# A nanobody against a coconut U-box protein

Let's start with an aspartate. It sits in a helix of our target, putative U-box domain-containing protein 13 from Cocos nucifera, and brings a negative charge to a site otherwise rich in leucine, isoleucine and serine. Our binder is a nanobody. Every structure and outcome you will meet is computed, and none has been tested at the bench.

Here is the target, possibly one domain of the full protein: MLGAIPPLVGMLDSPDIDFQISALYALLILGIGNDLNKVAVVKAGAVHKMLSLIELGSSLLVSEAIIVNFLGLTALDSNKPIIGSSGAIPFLVGAFKNPSATARGGGSSQARHDALQALFNLSIAAANTPTSSMPTSSPAS

And here is the starting nanobody: QVQLVESGGGLVQVGGSLRLSCVVSGSDFSTSLVGWYRQAPGKRREMVADITGRGRTGYAGSVKGRFTISRDNAKKTSYLQMNNVKPEDTGVYYCRLGFRESYWGQGTQVTVSS

Predicted starting complex, target first:
Amino acid sequence: MLGAIPPLVGMLDSPDIDFQISALYALLILGIGNDLNKVAVVKAGAVHKMLSLIELGSSLLVSEAIIVNFLGLTALDSNKPIIGSSGAIPFLVGAFKNPSATARGGGSSQARHDALQALFNLSIAAANTPTSSMPTSSPAS
Amino acid sequence: QVQLVESGGGLVQVGGSLRLSCVVSGSDFSTSLVGWYRQAPGKRREMVADITGRGRTGYAGSVKGRFTISRDNAKKTSYLQMNNVKPEDTGVYYCRLGFRESYWGQGTQVTVSS
Repeated sequence: MLGAIPPLVGMLDSPDIDFQISALYALLILGIGNDLNKVAVVKAGAVHKMLSLIELGSSLLVSEAIIVNFLGLTALDSNKPIIGSSGAIPFLVGAFKNPSATARGGGSSQARHDALQALFNLSIAAANTPTSSMPTSSPAS
Repeated sequence: QVQLVESGGGLVQVGGSLRLSCVVSGSDFSTSLVGWYRQAPGKRREMVADITGRGRTGYAGSVKGRFTISRDNAKKTSYLQMNNVKPEDTGVYYCRLGFRESYWGQGTQVTVSS
């Protein structure tokens, strides 16, 4: 069913954190080895919704699932400028640099490695696009 | 009216153990996210652990392997078992119920002495 992605992205609005986690991992699985699905996930608005969940002070489990989704989505070159200009970079930097410190995630060793790999994917696109000029400084002020 | 009451804080020696409790009243506890946070003097409040209604758990890297979060839905209570405590674990520990509409307890002090 090609139409499963928009409903799954809509489940990120669910008040139930368990549904959010399940939807995030379903979106990840659908994108594995499937560039059309990676495009569709971004077109359905997943990047904005994932960043909104981070801003709400969402669970550590949701943050880990969001980080791995950014890793999967940044494997596709056409997604890199969209994700790079979205505000995801400061979140990924925080997840890598401060594994114990922030409410925004970065708690596990795997999540740290996933965040670093996502940043590496984005840096390749940044060498080829102006999105590398976005501030990646600390979330302070 | 939703109320959260943390208890179990106190003085604990480095390497010791302490168990915190968060008792919730006035809410349907069973489907809500529970989070434990801490705030050290002069530092920002940070998330320590969380647990979903179905019991999925997440931990900050600084406490993983040492702390265990749990919940008992029948008692509307969450627990944070703190083992092998370190000086950097000193702070006020808060529980949080929910995330979009969320409620906080008043906190319980944990002090780790050498």

Numbering runs sequentially along each chain, with no antibody scheme. Our aspartate is the target's Asp18, faced by the nanobody's CDR2 loop. Mutations are always in the nanobody, and each trial is made from, and compared with, the running best, initially this design.

## Trial 1: Gly58Pro + Arg100Gly

Gly58, in CDR2, grazes the target's Leu60 and Leu61, while Arg100, in CDR3, rests on its Leu56. Predicted affinity is far lower, and no reliable pose emerges. Proline restricts the backbone and glycine removes a packing side chain; either could be responsible.

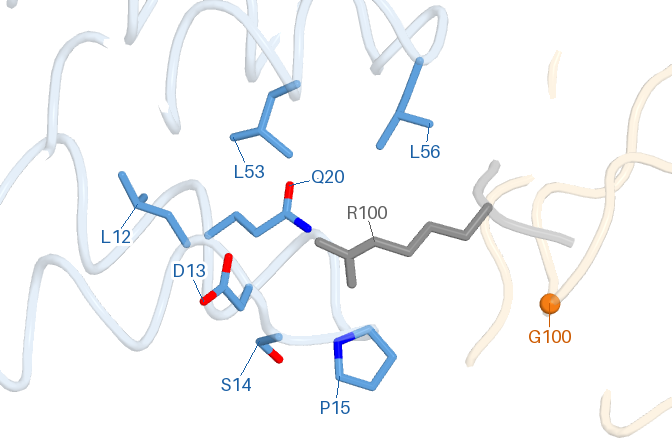
Arg100Gly laid onto the earlier pose, with the old side chain gray, the new residue orange, and target residues, including Leu53 and Leu56, blue. Only one of the repeated predictions is pictured each time, with dashes for its possible hydrogen bonds; the discussion ignores those that don't recur across predictions.

## Trial 2: Gly53Tyr + Gly58Met + Phe99Leu

In CDR2, Gly53 skims the target's Asp18 and Gly58 its Leu60 and Leu61. Phe99, in CDR3, lies against the target's Pro15 and Ile17. The variant is predicted to bind much more weakly, and its placement is uncertain. Perhaps there is no room where the glycines were, or leucine cannot replace the ring.

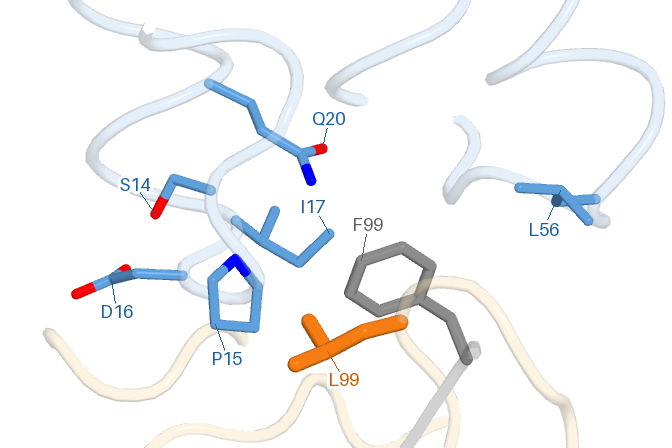
Phe99Leu beside the target's Pro15, Ile17 and Leu56.

## Trial 3: Arg56Thr + Arg100Ile

Arg56, in CDR2, makes a salt bridge to the target's Asp18, lies along Ile21 and hydrogen-bonds to Ser22. Arg100 touches the target's Leu56. We get a large predicted loss, with no dependable pose. Threonine lacks the charge and reach for that salt bridge, a plausible cause, though position 100 changes too.

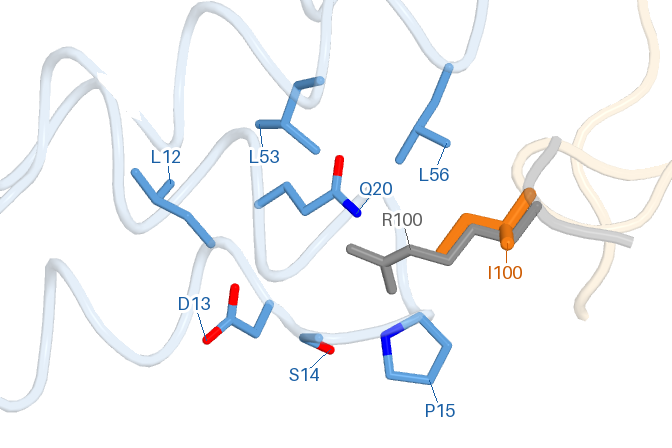
Arg100Ile near the target's Leu53 and Leu56.

## Trial 4: Leu33Trp + Gly53Tyr

Leu33, in CDR1, sits against the target's Ile17 and Ser59, and Gly53 is just within reach of Asp18. Predicted affinity falls steeply, and the complex is left unresolved. Two added aromatic side chains may crowd this face.

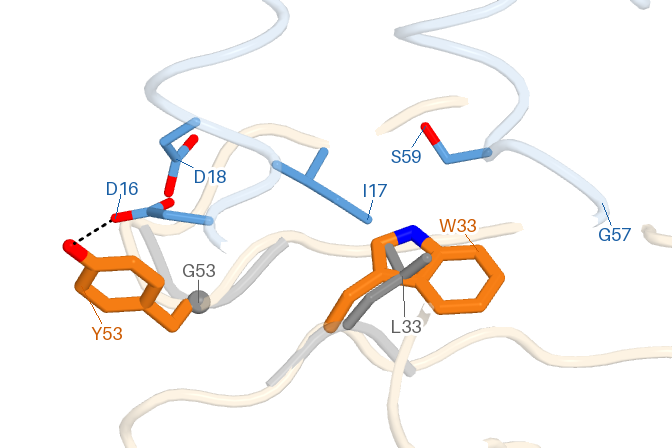
Leu33Trp and Gly53Tyr by the target's Ile17, Asp18 and Ser59.

## Trial 5: Gly58Asp + Arg96Asn

Both old residues make only light contact: Gly58 with the target's Leu60 and Leu61, and Arg96, in CDR3, with its Leu56 and Gly57. The predicted loss is large, and no pose is convincing. A charge beside leucines could be costly, but such faint contacts explain little.

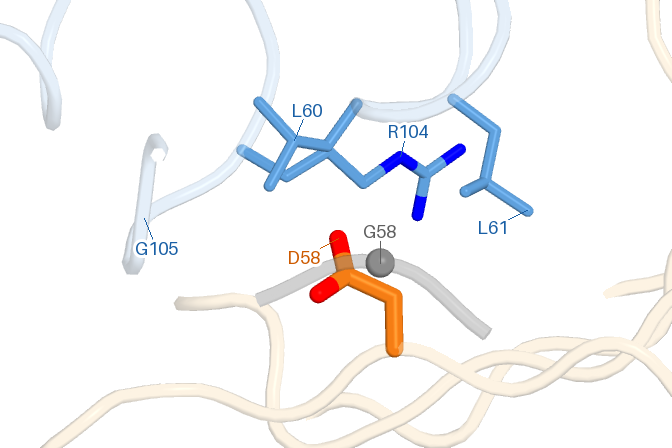
Gly58Asp next to the target's Leu60 and Leu61.

## Trial 6: Gly53Tyr + Arg56Met + Phe99Leu

Recall that Gly53 brushes the target's Asp18, Arg56 engages Asp18, Ile21 and Ser22, and Phe99 covers Pro15 and Ile17. This combination is predicted to bind far more weakly, without a settled pose. Methionine resembles arginine's greasy stem but cannot form its salt bridge. The other two mutations remain suspects as well.

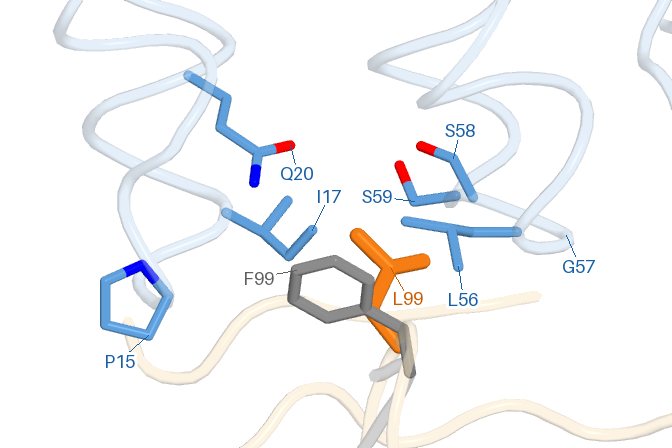
Phe99Leu laid onto the earlier pose, near the target's Pro15, Ile17 and Leu56.

## Trial 7: Asp50Val + Tyr59Val + Arg96Phe

Asp50, in CDR2, nestles against the target's Ser59 and Leu60, hydrogen-bonding to the serine and to the leucine's backbone. Tyr59, also in CDR2, grazes the target's Leu60 and Gly107, and Arg96 its Leu56 and Gly57. Predicted affinity is much lower, and we have no trustworthy pose. Valine's side chain cannot accept hydrogen bonds, so position 50 is a likely contributor.

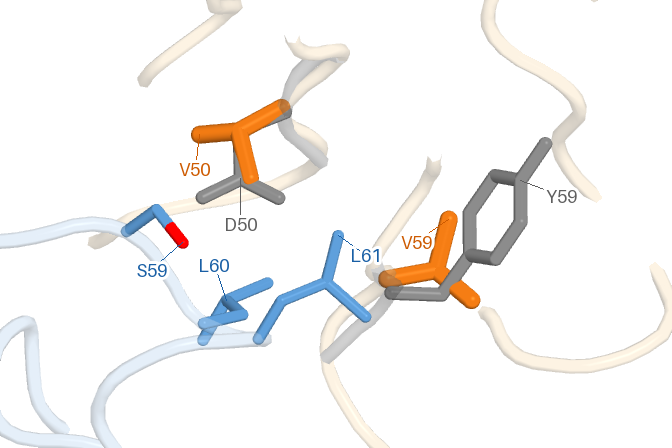
Asp50Val and Tyr59Val laid onto the earlier pose, facing the target's Ser59, Leu60 and Leu61.

## Trial 8: Thr52Trp + Gly53Lys

Thr52, in CDR2, contacts the target's Ile17 and Asp18 and hydrogen-bonds to the latter, which Gly53 only skims. The result is a heavy predicted loss, with the binding geometry undetermined. Lysine could in principle pair with aspartate, but the added bulk and lost hydroxyl may outweigh that.

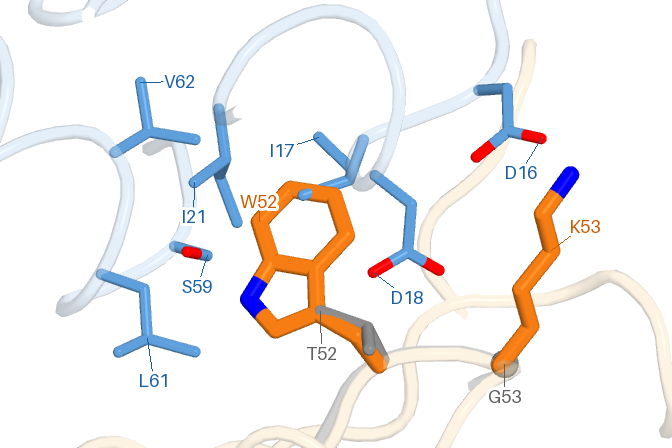
Thr52Trp and Gly53Lys laid onto the earlier pose, around the target's Ile17, Asp18 and Ile21.

## Trial 9: Thr57Ser + Arg100Glu

Thr57, in CDR2, lightly touches the target's Leu61, and Arg100 leans on its Leu56. This pair is predicted to bind much more tightly, and we carry both mutations forward in a new running best.

Ser57 and Glu100 keep the same partners, but the pose shifts. The nanobody's framework Met47 now meets the target's Ser58, Asp50 reaches Leu61, and Phe99 reaches Leu53. The gain may come from this reseating, though the contacts don't show why the mutations cause it.

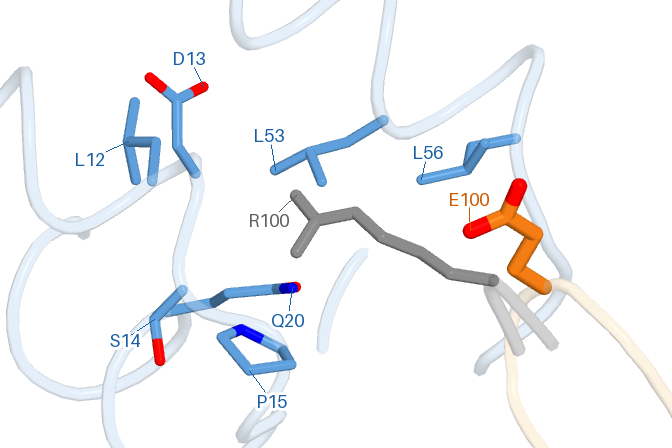
Arg100Glu near the target's Leu53 and Leu56.

## Trial 10: Ser57Thr + Glu100Ile

Ser57 grazes the target's Leu61, and Glu100 lies on its Leu56. Predicted affinity is lower, so the running best stands. The new residues touch the same leucines, which leaves the difference unexplained. You might expect isoleucine to suit a leucine neighbor, yet it brings no net benefit in this pairing.

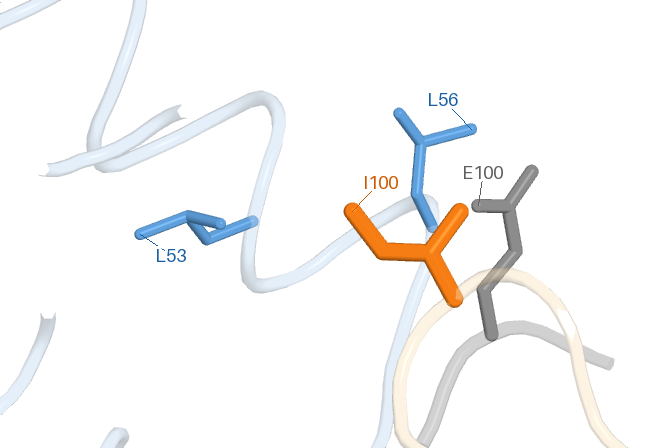
Glu100Ile beside the target's Leu53 and Leu56.

## Trial 11: Gly58Leu + Phe99Tyr + Glu100Phe

In the running best, Phe99 is surrounded by the target's Ile17, Leu53, Leu56, Gly57, Ser58, Ser59 and Val62. Gly58 skims the target's Leu60 and Leu61, and Glu100 meets Leu56. We see a large predicted loss and no credible pose. All three mutations add bulk, and tyrosine's hydroxyl may sit poorly in that largely hydrophobic pocket.

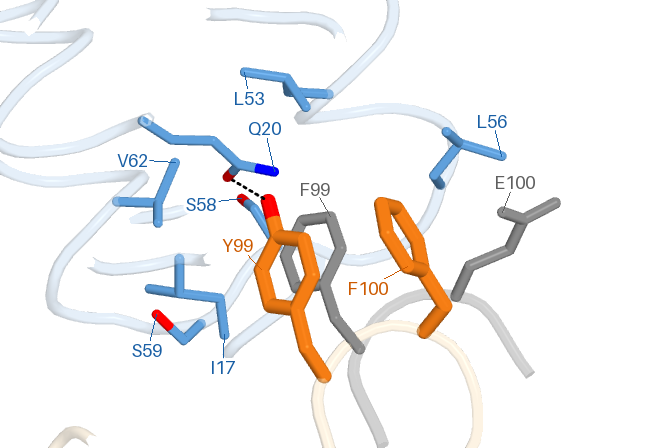
Phe99Tyr and Glu100Phe among the target's Ile17, Leu53, Leu56 and Val62.

## Trial 12: Arg54Gln + Arg56Ile

Arg54, in CDR2, rests on the target's Asp18 and hydrogen-bonds to it through its own backbone. Arg56 supplies the salt bridge and the contacts with Ile21 and Ser22. The variant is predicted to bind far more weakly and cannot be placed with confidence. Glutamine could keep a backbone bond, so suspicion falls more on losing Arg56.

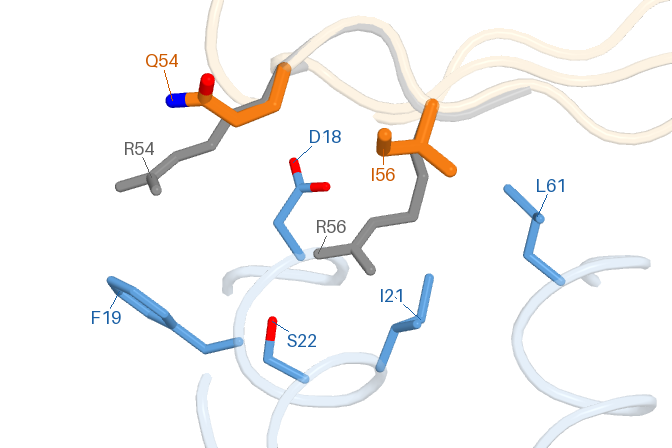
Arg56Ile and Arg54Gln laid onto the earlier pose, near the target's Asp18, Ile21 and Ser22.

## Trial 13: Arg54Ser + Phe99Asn

Arg54 lies against the target's Asp18 with its backbone bond, while Phe99 occupies the pocket lined by Ile17, Leu53, Leu56 and Val62. Predicted affinity drops sharply.

Ser54 keeps the backbone bond and adds a side-chain bond to Asp18. Asn99, however, retains only Ile17, while Met47 loses the target's Ser59 and Asp50 loses Leu61. Vacating the pocket probably does the damage.

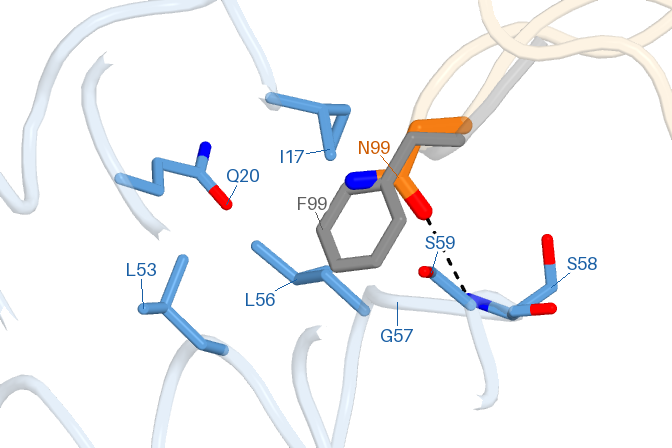
Phe99Asn amid the target's Ile17, Leu53 and Leu56.

## Trial 14: Asp50Glu + Arg54Ser + Ser57Thr

Asp50 bonds to the target's Ser59 and the Leu60 backbone, and touches Leu61. Arg54 contacts Asp18, and Ser57 brushes Leu61. Here we have a predicted gain, and all three mutations enter the running best.

Glu50 keeps aspartate's bonds and adds one to the Leu61 backbone, probably thanks to its extra length. Ser54 holds Asp18 through both backbone and side chain, and Thr57 still only grazes Leu61. Elsewhere, Arg96 bonds to the backbone of the target's Ser58, while Met47 loses its contact with that serine.

The added hydrogen bonds plausibly explain the gain, although no mutation is isolated. Since serine at 54 and threonine at 57 are tolerated here, the losses in trials 13 and 10 point more toward Asn99 and Ile100.

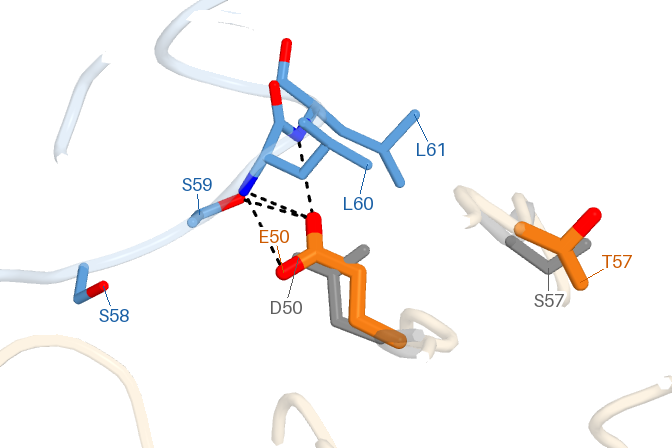
Asp50Glu and Ser57Thr along the target's Ser58, Ser59, Leu60 and Leu61.

## Trial 15: Glu50Ile + Gly58Val

Glu50 bonds to the target's Ser59 and the backbone of Leu60 and Leu61, the leucines that Gly58 skims. The predicted loss is large. The nanobody takes a different pose, with Ile50 on the target's Ile29 and Val58 on its Tyr25 and Ile29. Losing the polar anchor, perhaps with crowding at 58, may dislodge it.

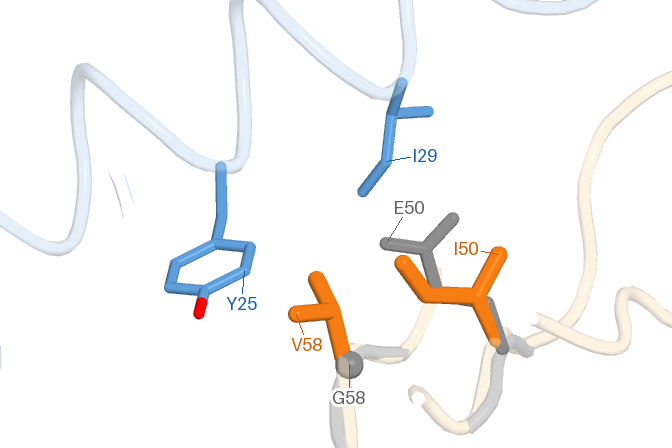
Glu50Ile and Gly58Val by the target's Tyr25 and Ile29, with the old binder laid onto the new pose.

## What this target wants

The overall best comes from trial 14 and carries Asp50Glu + Arg54Ser + Arg100Glu relative to the start. It is predicted to bind much more tightly than the starting design, with moderate confidence in the modelled interface.

Its sequence is: QVQLVESGGGLVQVGGSLRLSCVVSGSDFSTSLVGWYRQAPGKRREMVAEITGSGRTGYAGSVKGRFTISRDNAKKTSYLQMNNVKPEDTGVYYCRLGFEESYWGQGTQVTVSS

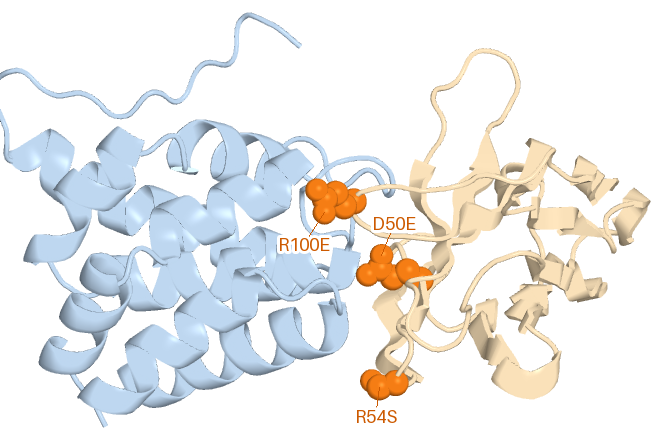
The whole final complex, with the target pale blue, the nanobody pale orange and side chains that differ from the start as orange spheres.

So we return to the target's Asp18. The predictions favor surrounding it with hydrogen-bond donors from the nanobody: the hydroxyls of Thr52 and Ser54, the backbone at 53 and 54, and the long, positive Arg56.

They also favor an acid at nanobody position 50, glutamate in the best design, to hold the target's Ser59 and the backbone of Leu60 and Leu61. In CDR3 they favor phenylalanine at 99, against the target's Ile17, Leu53 and Val62, and glutamate at 100, beside Leu56. Leu33 and Met47 add hydrophobic packing, and Arg96 a bond to the target's backbone.

As for what to avoid, every variant that replaces Gly53, Gly58, Arg56 or Phe99, or makes position 50 hydrophobic, shows a large predicted loss. Those mutations always come with others, so take each as a caution. The predictions favor keeping the glycines, the polar anchors and the phenyl ring, and adding no bulk to CDR2.